# Antibody Fv variants against NifT

The target is the nitrogen fixation protein NifT.

Target sequence: MKVMIRRNAAGELSAYVPKKDLEEPIVSQEKPEMWGGTVTLANGWQLVLPEMAEGTTLPITVDARKLAGSDD

Starting Fv, with VH and VL each numbered sequentially: VH: EVQLVESGGGLVQPGRSLRLSCTASGFTSDDGSTDWVRQAPGKGLEWVAEIAKMYSGYYTEYAESVKGRFTISRDDSKSIVYLQMNSLRTEDTALYYCTREYYDDDDSGEYDYKRVWGKGTTVTVSS VL: DIQMTQSPSSVSASVGDRVTITCRASQSVLNMLNWYQQKPGKAPKLLIYKADRLESGVPSRFSGSGSGTDFTLTISSLQPEDFASYFCQQDTQFPWTFGGGTKVEME

Backbone model:
């Protein structure tokens, strides 16, 4: 799914999902730089983010994969 | 059925202002981002600005060439996105399109992404 | 800014020909690469998104491929309505940037 990774007004990392017009904070990250790993959103969604070059700046739009059952 | 219609273009002198409107119809929701893209005569496409929802208010981004001069805003009650263009310059002369992504409620997801463009409104900045 | 370099700038072709257009990004845009068709006096029309996904109603003779920095649009058998200009565009980072275009014209 198309997802924009950005910082919200409070300076926290967030994910914006245009398909749902939904912005959720990122509350945990598998990897310190998040790329190539799984992030967890405040609503319980888990997204697998693509690998990215070092020094990737925000905001950035990527194609992320939502893990099945992450919102059970 | 879904449609975007731009208005507010015209001929103005440098330093003056115009406000463009992008009126949306036939959409089932206000989901997705809306962008302004311009095309100077005989030239390629240039992105100008984006507006999208966020928790409190709207998220906006601008091309460096228009920062501080242009303001994108929206009125969801009227289904209109505005581009306020101040301190216009001759290099702002272009056909201005609004464009919006939206997602079909096809639950398969295979053909759910769409993008609509308006027909554009012409802005000419000339002395 | 991510520069998009598109080639060729023009193609002379006949109905039935296979047409290939390439687009190179100055840095990775992953699969966030779109292709548009534009006819004179008309708005752009989205053909392909996410590098290889056809927009609804786009004929299957159009296809896209590539990822990262190198992308290709292919028209497998050119039809009379396909004489137009074609643009690639990245939407991974602001500002959106477009290729310079490829004009496909009748030989």
């Amino acid at each position: 799914m198309k997802v924009m990774i950005r910082r919200n007004a409070a300076g926290e990392l967030s994910a914006y999902v245009p398909k749902k017009d939904l912005e959720e904070p990122i509350v945990s990250q598998e990897k310190p730089e998040m790329w190539g790993g799984t992030v967890t959103l405040a609503n319980g969604w888990q997204l697998v983010l693509p690998e990215m070059a070092e020094g990737t700046t925000l905001p950035i739009t990527v194609d992320a994969r939502k893990l099945a059952g992450s919102d059970d | 059925e879904v449609q975007l219609v731009e208005s507010g273009g015209g001929l103005v002198q440098p330093g003056r202002s115009l406000r463009l409107s992008c009126t949306a119809s036939g959409f089932t929701s206000d989901d997705g981002s809306t962008d302004w893209v311009r095309q100077a005569p005989g030239k390629g496409l240039e992105w100008v600005a984006e507006i999208a929802k966020m928790y409190s208010g709207y998220y906006t981004e601008y091309a460096e060439s228009v920062k501080g001069r242009f303001t994108i805003s929206r009125d969801d009650s009227k289904s209109i996105v505005y581009l306020q263009m101040n301190s216009l310059r001759t290099e702002d002369t272009a056909l201005y399109y609004c464009t919006r992504e939206y997602y079909d409620d096809d639950d398969s997801g295979e053909y759910d992404y769409k993008r609509v463009w308006g027909k554009g409104t012409t802005v000419t900045v000339s002395s | 800014d991510i520069q998009m370099t598109q080639s060729p700038s023009s193609v002379s072709a006949s109905v039935g020909d296979r047409v290939t257009i390439t687009c190179r990004a100055s840095q990775s845009v992953l699969n966030m690469l779109n292709w548009y068709q534009q006819k004179p006096g008309k708005a752009p029309k989205l053909l392909i998104y996410k590098a290889d996904r056809l927009e609804s109603g786009v004929p299957s003779r159009f296809s896209g491929s590539g990822s990262g920095t190198d992308f290709t649009l292919t028209i497998s058998s050119l039809q009379p309505e396909d004489f137009a200009s074609y643009f690639c565009q990245q939407d991974t980072q602001f500002p959106w940037t477009f290729g310079g275009g490829t004009k496909v014209e009748m030989e």

All structures and binding effects here are computed estimates that only experiments could confirm.

## 1. VH K53Y+Y103Q

VH K53Y+Y103Q is predicted to bind worse than its parent, the starting Fv. In the parent, VH K53 lies against target D21 and makes a backbone hydrogen bond with target R6, while VH Y103 rests on target P18 and K19. The variant cannot be placed reliably. Removing a positive charge beside an aspartate could hurt, as could taking a ring off a proline.

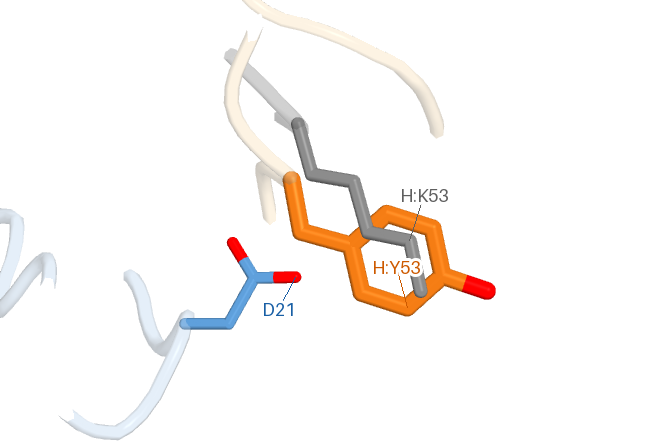
VH K53Y, with the old side chain in gray, the new one in orange and target D21 in blue. These views use one predicted model apiece and draw its polar contacts as dashes; the text goes by what most predictions agree on, which may be fewer bonds.

## 2. VL D91Y+T92R

With VL D91Y+T92R, the modelled interface deteriorates sharply. In the parent's CDR-L3, D91 forms a salt bridge with target K2, and T92 pairs backbone to backbone with target T61, on a strand. No dependable binding mode remains. Losing an acid and adding a base near a lysine is plausibly unfavorable, though added bulk may also matter.

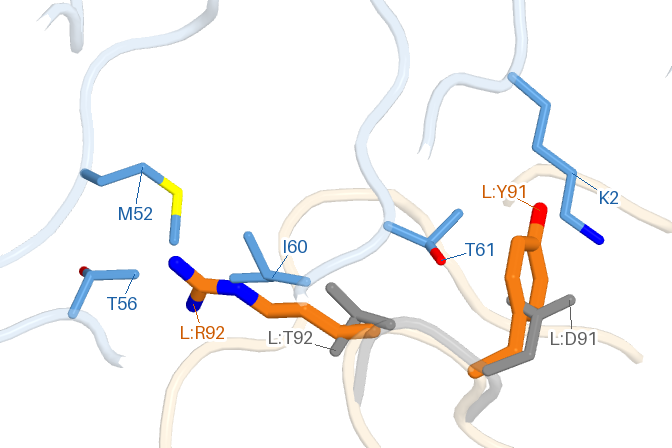
VL D91Y+T92R overlaid on the parent's pose, with target K2, M52, T56, I60 and T61.

## 3. VL F94S

VL F94S is predicted to diminish binding. The CDR-L3 phenylalanine covers target M4 and P59, whereas serine makes no lasting contact. A small hydroxyl group probably leaves this nonpolar patch uncovered.

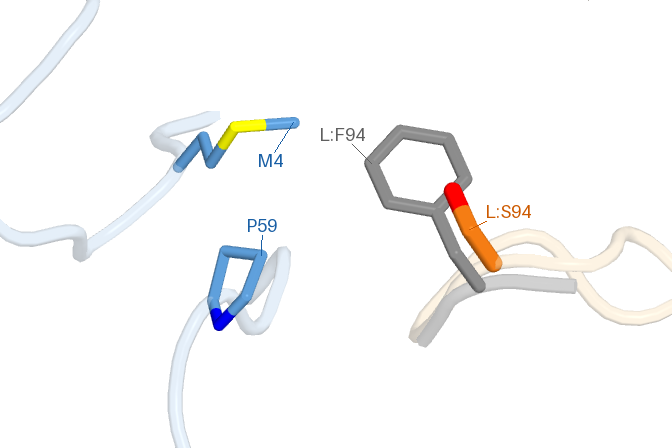
VL F94S beside target M4 and P59.

## 4. VH Y59S

VH Y59S underperforms badly in silico. The CDR-H2 tyrosine lies against target R6, and with serine the Fv has no well-defined position on the target. An aromatic ring offers arginine a broad surface, which serine is presumably too small to replace.

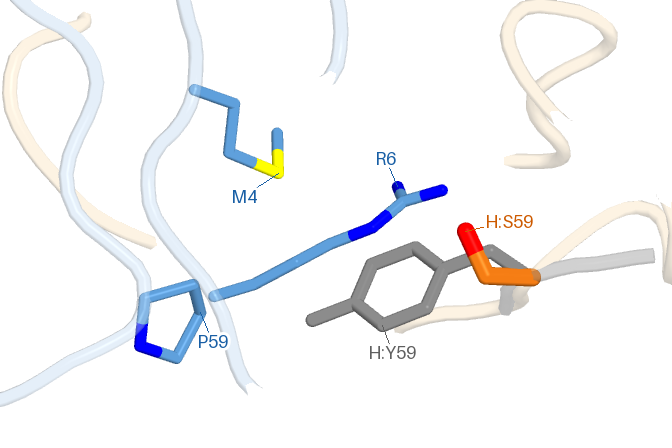
VH Y59S superimposed on the parent's pose, with target M4, R6 and P59.

## 5. VH A52V

VH A52V is predicted to destabilize the complex severely. The alanine methyl in CDR-H2 touches target Y16, but the valine variant yields no trustworthy arrangement to inspect. Valine keeps the nonpolar character, and the contacts do not explain so large a penalty in this parent.

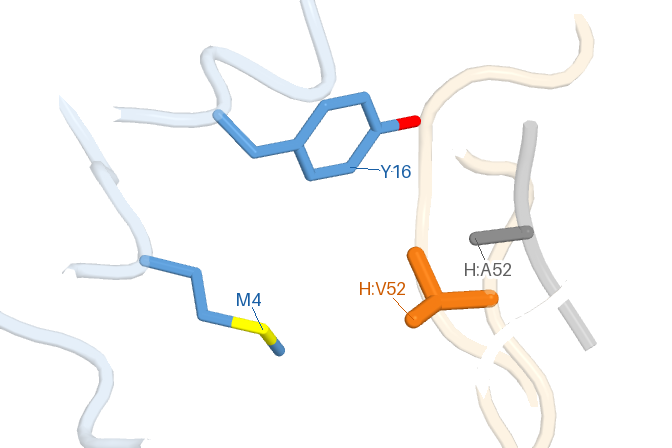
VH A52V near target M4 and Y16.

## 6. VL D91W

VL D91W is predicted to bind far worse. It removes the carboxylate that pairs with target K2, and the Fv's placement becomes uncertain. This time VL T92 is untouched, so a large aromatic at VL 91 is damaging by itself, probably through lost charge, crowding or both.

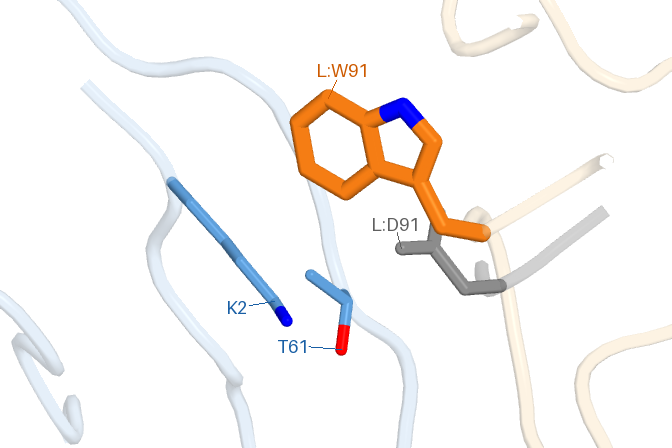
VL D91W with target K2 and T61.

## 7. VH Y59H + VL Q93T

The modelled interface deteriorates greatly with VH Y59H + VL Q93T. In the parent, VH Y59 meets target R6, while VL Q93 hydrogen-bonds to target T57, including its backbone, and leans on target I60. The variant has no convincing orientation. Both replacements are smaller and may fall short of their partners, but their effects cannot be separated.

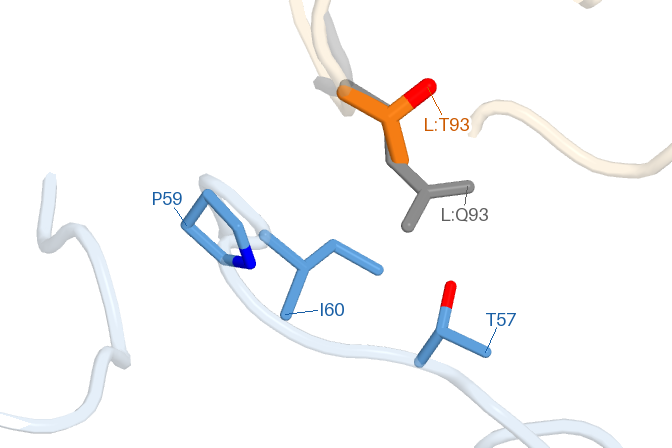
VL Q93T laid onto the parent's pose, with target T57, P59 and I60.

## 8. VL M32N

VL M32N is predicted to diminish binding drastically. This CDR-L1 methionine spreads across the target strand residues K2, T61, V62 and D63. With asparagine the complex is poorly defined, suggesting that a short amide cannot stand in for a long, pliable, nonpolar side chain.

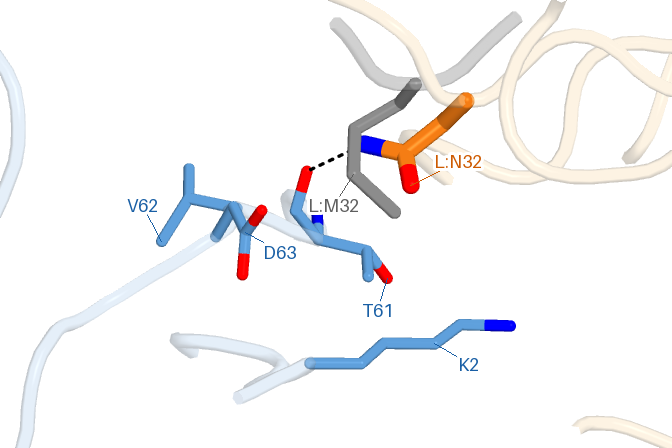
VL M32N among target K2, T61, V62 and D63.

## 9. VH E101R

VH E101R underperforms by a wide margin in silico. The CDR-H3 glutamate forms a salt bridge with target K2 and touches target P18, while the arginine variant cannot be positioned with confidence. VH R115 already sits close to target K2, so the reversal probably crowds positive charges together.

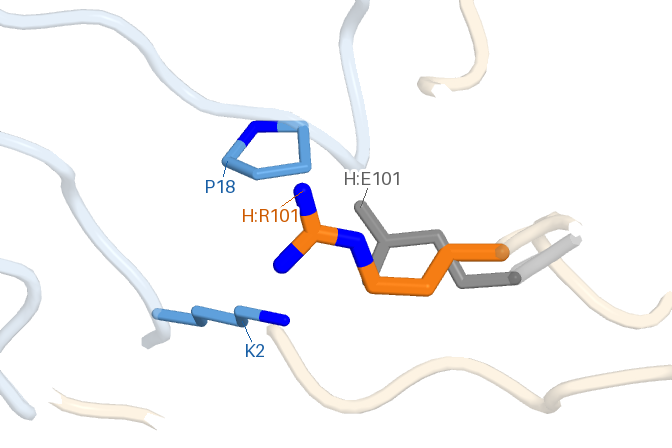
VH E101R overlaid on the parent's pose, with target K2 and P18.

## 10. VH G109D

VH G109D is predicted to boost binding and becomes the new parent. The glycine has no persistent contact, whereas aspartate forms salt bridges with target K20 and K66 and rests against target M1. Nearby in CDR-H3, D105 and S108 gain backbone hydrogen bonds with target K19, and VH D106 gains one with target K20, although VL M32 loses touch with target K2. The acid suits these lysines, but the benefit may also come from replacing a flexible glycine and settling the loop.

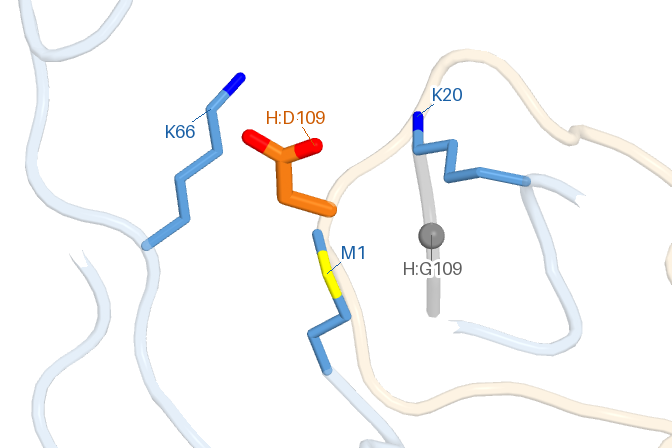
VH G109D with target M1, K20 and K66, the earlier binder laid onto the new pose.

## 11. VH E101D + VL F94W

VH E101D + VL F94W is predicted to bind much worse than the new parent. There, VH E101 pairs with target K2, and VL F94 covers target M4 and P59. Both substitutions conserve chemistry, yet no reliable complex emerges. Aspartate may be too short, or tryptophan too broad.

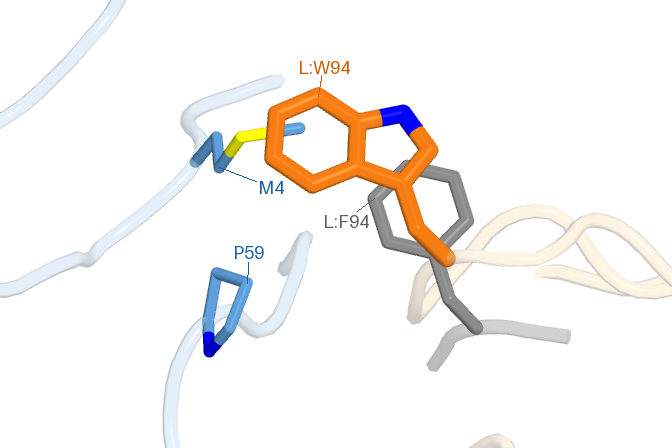
VL F94W next to target M4 and P59.

## 12. VH D31S+Y55K

With VH D31S+Y55K the modelled interface improves, and both substitutions are carried forward. In CDR-H1, D31 holds a negative charge near target D21, and serine keeps the contact without that charge. In CDR-H2, K55 retains the tyrosine's backbone hydrogen bond with target E23 and adds a salt bridge to target E24. Both changes appear to suit this acidic stretch, though neither is tested alone.

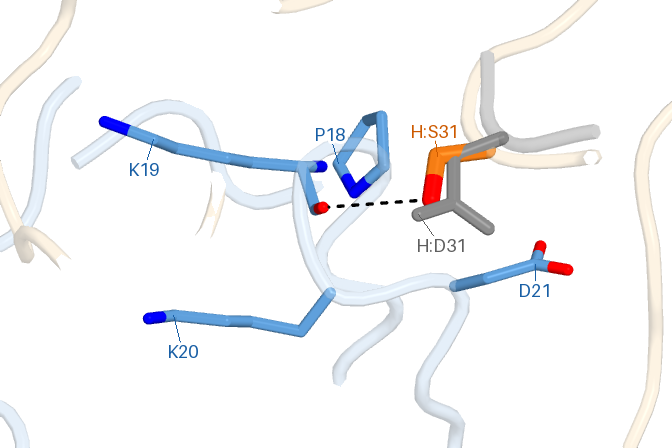
VH D31S alongside target P18, K19, K20 and D21.

## 13. VH E101L + VL T92W

VH E101L + VL T92W is predicted to destabilize the complex greatly. Leucine cannot reproduce the salt bridge from VH E101 to target K2, and a bulky tryptophan may disturb the backbone pairing of VL T92 with target T61. The variant's geometry is too uncertain to confirm either explanation.

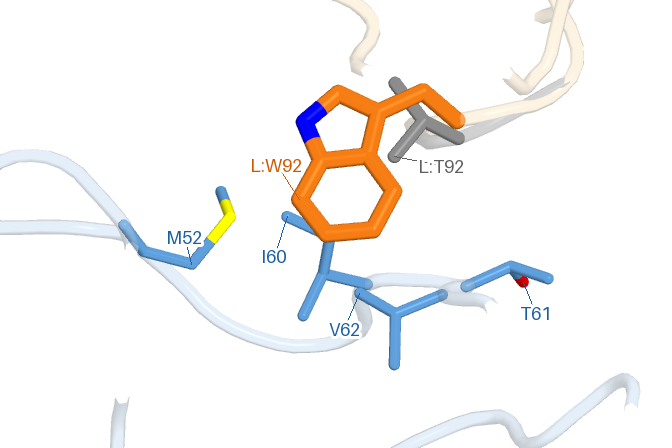
VL T92W superimposed on the parent's pose, with target M52, I60, T61 and V62.

## 14. VH Y59H+D112L

In silico, VH Y59H+D112L heavily underperforms the parent. Histidine hydrogen-bonds to target R6 in place of the tyrosine's packing, and leucine gives up the salt bridge to target K19 without finding another partner. VH K53 also loses its bonds with target R6 and D21 while gaining a backbone hydrogen bond with target Y16. The new interactions apparently fail to repay the lost packing and charge pairs.

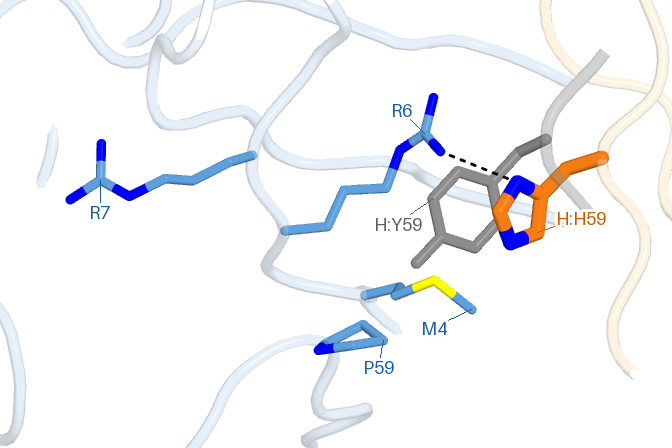
VH Y59H with target M4, R6, R7 and P59.

## 15. VH A52I

VH A52I is predicted to bind better and joins the parent. Isoleucine touches target Y16, as alanine does, but the surrounding contacts shift. VH S31 gains a hydrogen bond to the backbone of target P18, VH G32 switches its backbone bond from target P18 to Y16, and VH M54 settles against target R6. VH K53 loses its backbone bond with target R6 and its packing against target D21.

Size alone cannot be the reason, since valine fares so poorly in variant 5. The difference may lie in isoleucine's shape or in the substitutions the parent has acquired since then.

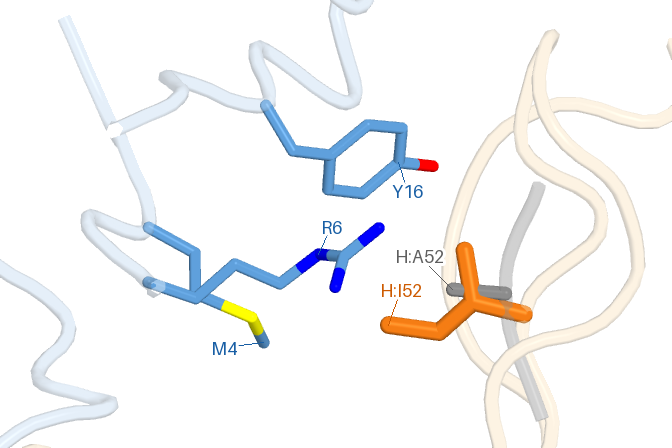
VH A52I beside target M4, R6 and Y16.

## 16. VH M54Y + VL T92D

VH M54Y + VL T92D is predicted to diminish binding steeply. The parent's VH M54 fits against target R6, Y16 and E23, and VL T92 bonds to the backbone of target T61. The variant finds no credible binding mode. A rigid ring may not fit where methionine bends, and a carboxylate may be costly beside paired backbones.

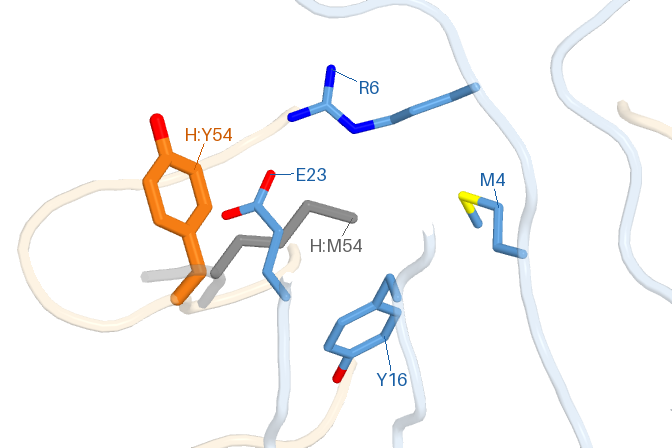
VH M54Y laid onto the parent's pose, with target M4, R6, Y16 and E23.

## 17. VH Y103D + VL F94R

With VH Y103D + VL F94R, the modelled interface deteriorates severely. VH Y103 covers target P18 and K19, but aspartate only grazes the lysine. Arginine at VL 94 keeps none of the phenylalanine's contact with target M4 and P59. VH D106 and S108 also lose hydrogen bonds with target K20 and K19, respectively. Charged groups seem poor replacements for these rings, even with an acid placed near a lysine.

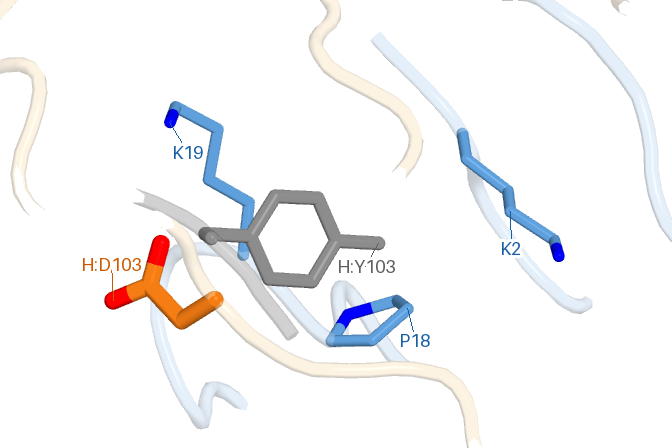
VH Y103D near target K2, P18 and K19.

## 18. VH D105Q+D109P

VH D105Q+D109P leaves predicted binding essentially unchanged, so the parent stays. VH D105 only brushes target K19, but VH D109 touches target M1 and forms salt bridges with target K20 and K66. Neither replacement holds a steady contact. That such losses cost so little suggests the gain from VH G109D owes something to loop restraint, which proline could also supply, although compensation by the glutamine cannot be excluded.

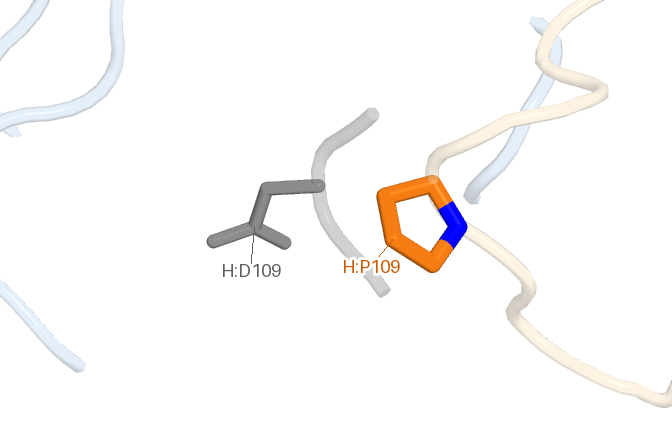
VH D109P, with the earlier binder laid onto the new pose and no target residue close enough to draw.

## The final design and what NifT asks of a binder

The best design is variant 15, which carries VH D31S+A52I+Y55K+G109D with an unchanged VL. It is predicted to bind far better than the starting Fv, through a confidently modelled interface.

Final sequence: VH: EVQLVESGGGLVQPGRSLRLSCTASGFTSDSGSTDWVRQAPGKGLEWVAEIIKMKSGYYTEYAESVKGRFTISRDDSKSIVYLQMNSLRTEDTALYYCTREYYDDDDSDEYDYKRVWGKGTTVTVSS VL: DIQMTQSPSSVSASVGDRVTITCRASQSVLNMLNWYQQKPGKAPKLLIYKADRLESGVPSRFSGSGSGTDFTLTISSLQPEDFASYFCQQDTQFPWTFGGGTKVEME

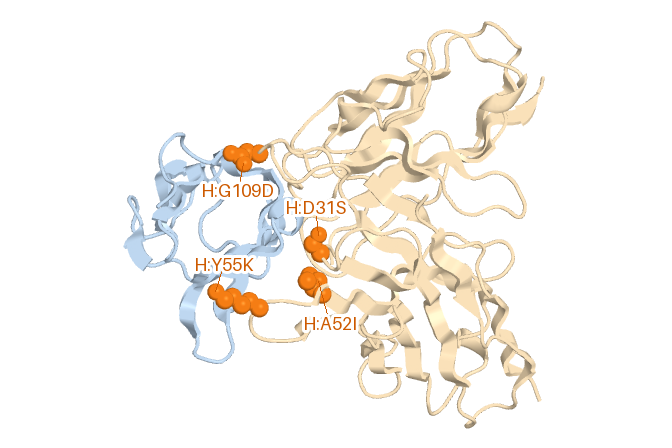
The whole final complex, with the target in pale blue, the binder in pale orange and side chains that differ from the start as orange spheres.

The predictions favor matching charge locally. CDR-H3 presents acids to the target's lysines, with VH E101 at target K2 and VH D112 at target K19, though the latter is tested only in a pair. VH 109 does better as aspartate than as glycine, but its salt bridges appear dispensable. Along the target's acidic stretch from D21 to E24, neutral VH S31 and basic VH K55 are favored together, although the salt bridge to target E24 does not persist in the final model.

For packing, the models favor aromatic rings at VH 59, against target M4 and R6, and at VL 94, against target M4 and P59, along with methionine at VL 32 over target T61 and V62. Isoleucine at VH 52 suits target Y16, at least in the final background. Paired substitutions give weaker support for keeping VH M54 and Y103, and for the hydrogen bonding of VL T92 and Q93 along target T57 to T61.

The predictions argue against a positive charge at VH 101, bulky aromatics at VL 91, and small polar residues at the packing positions. Even conservative substitutions can carry a large predicted cost, so each needs judging in the parent that will carry it.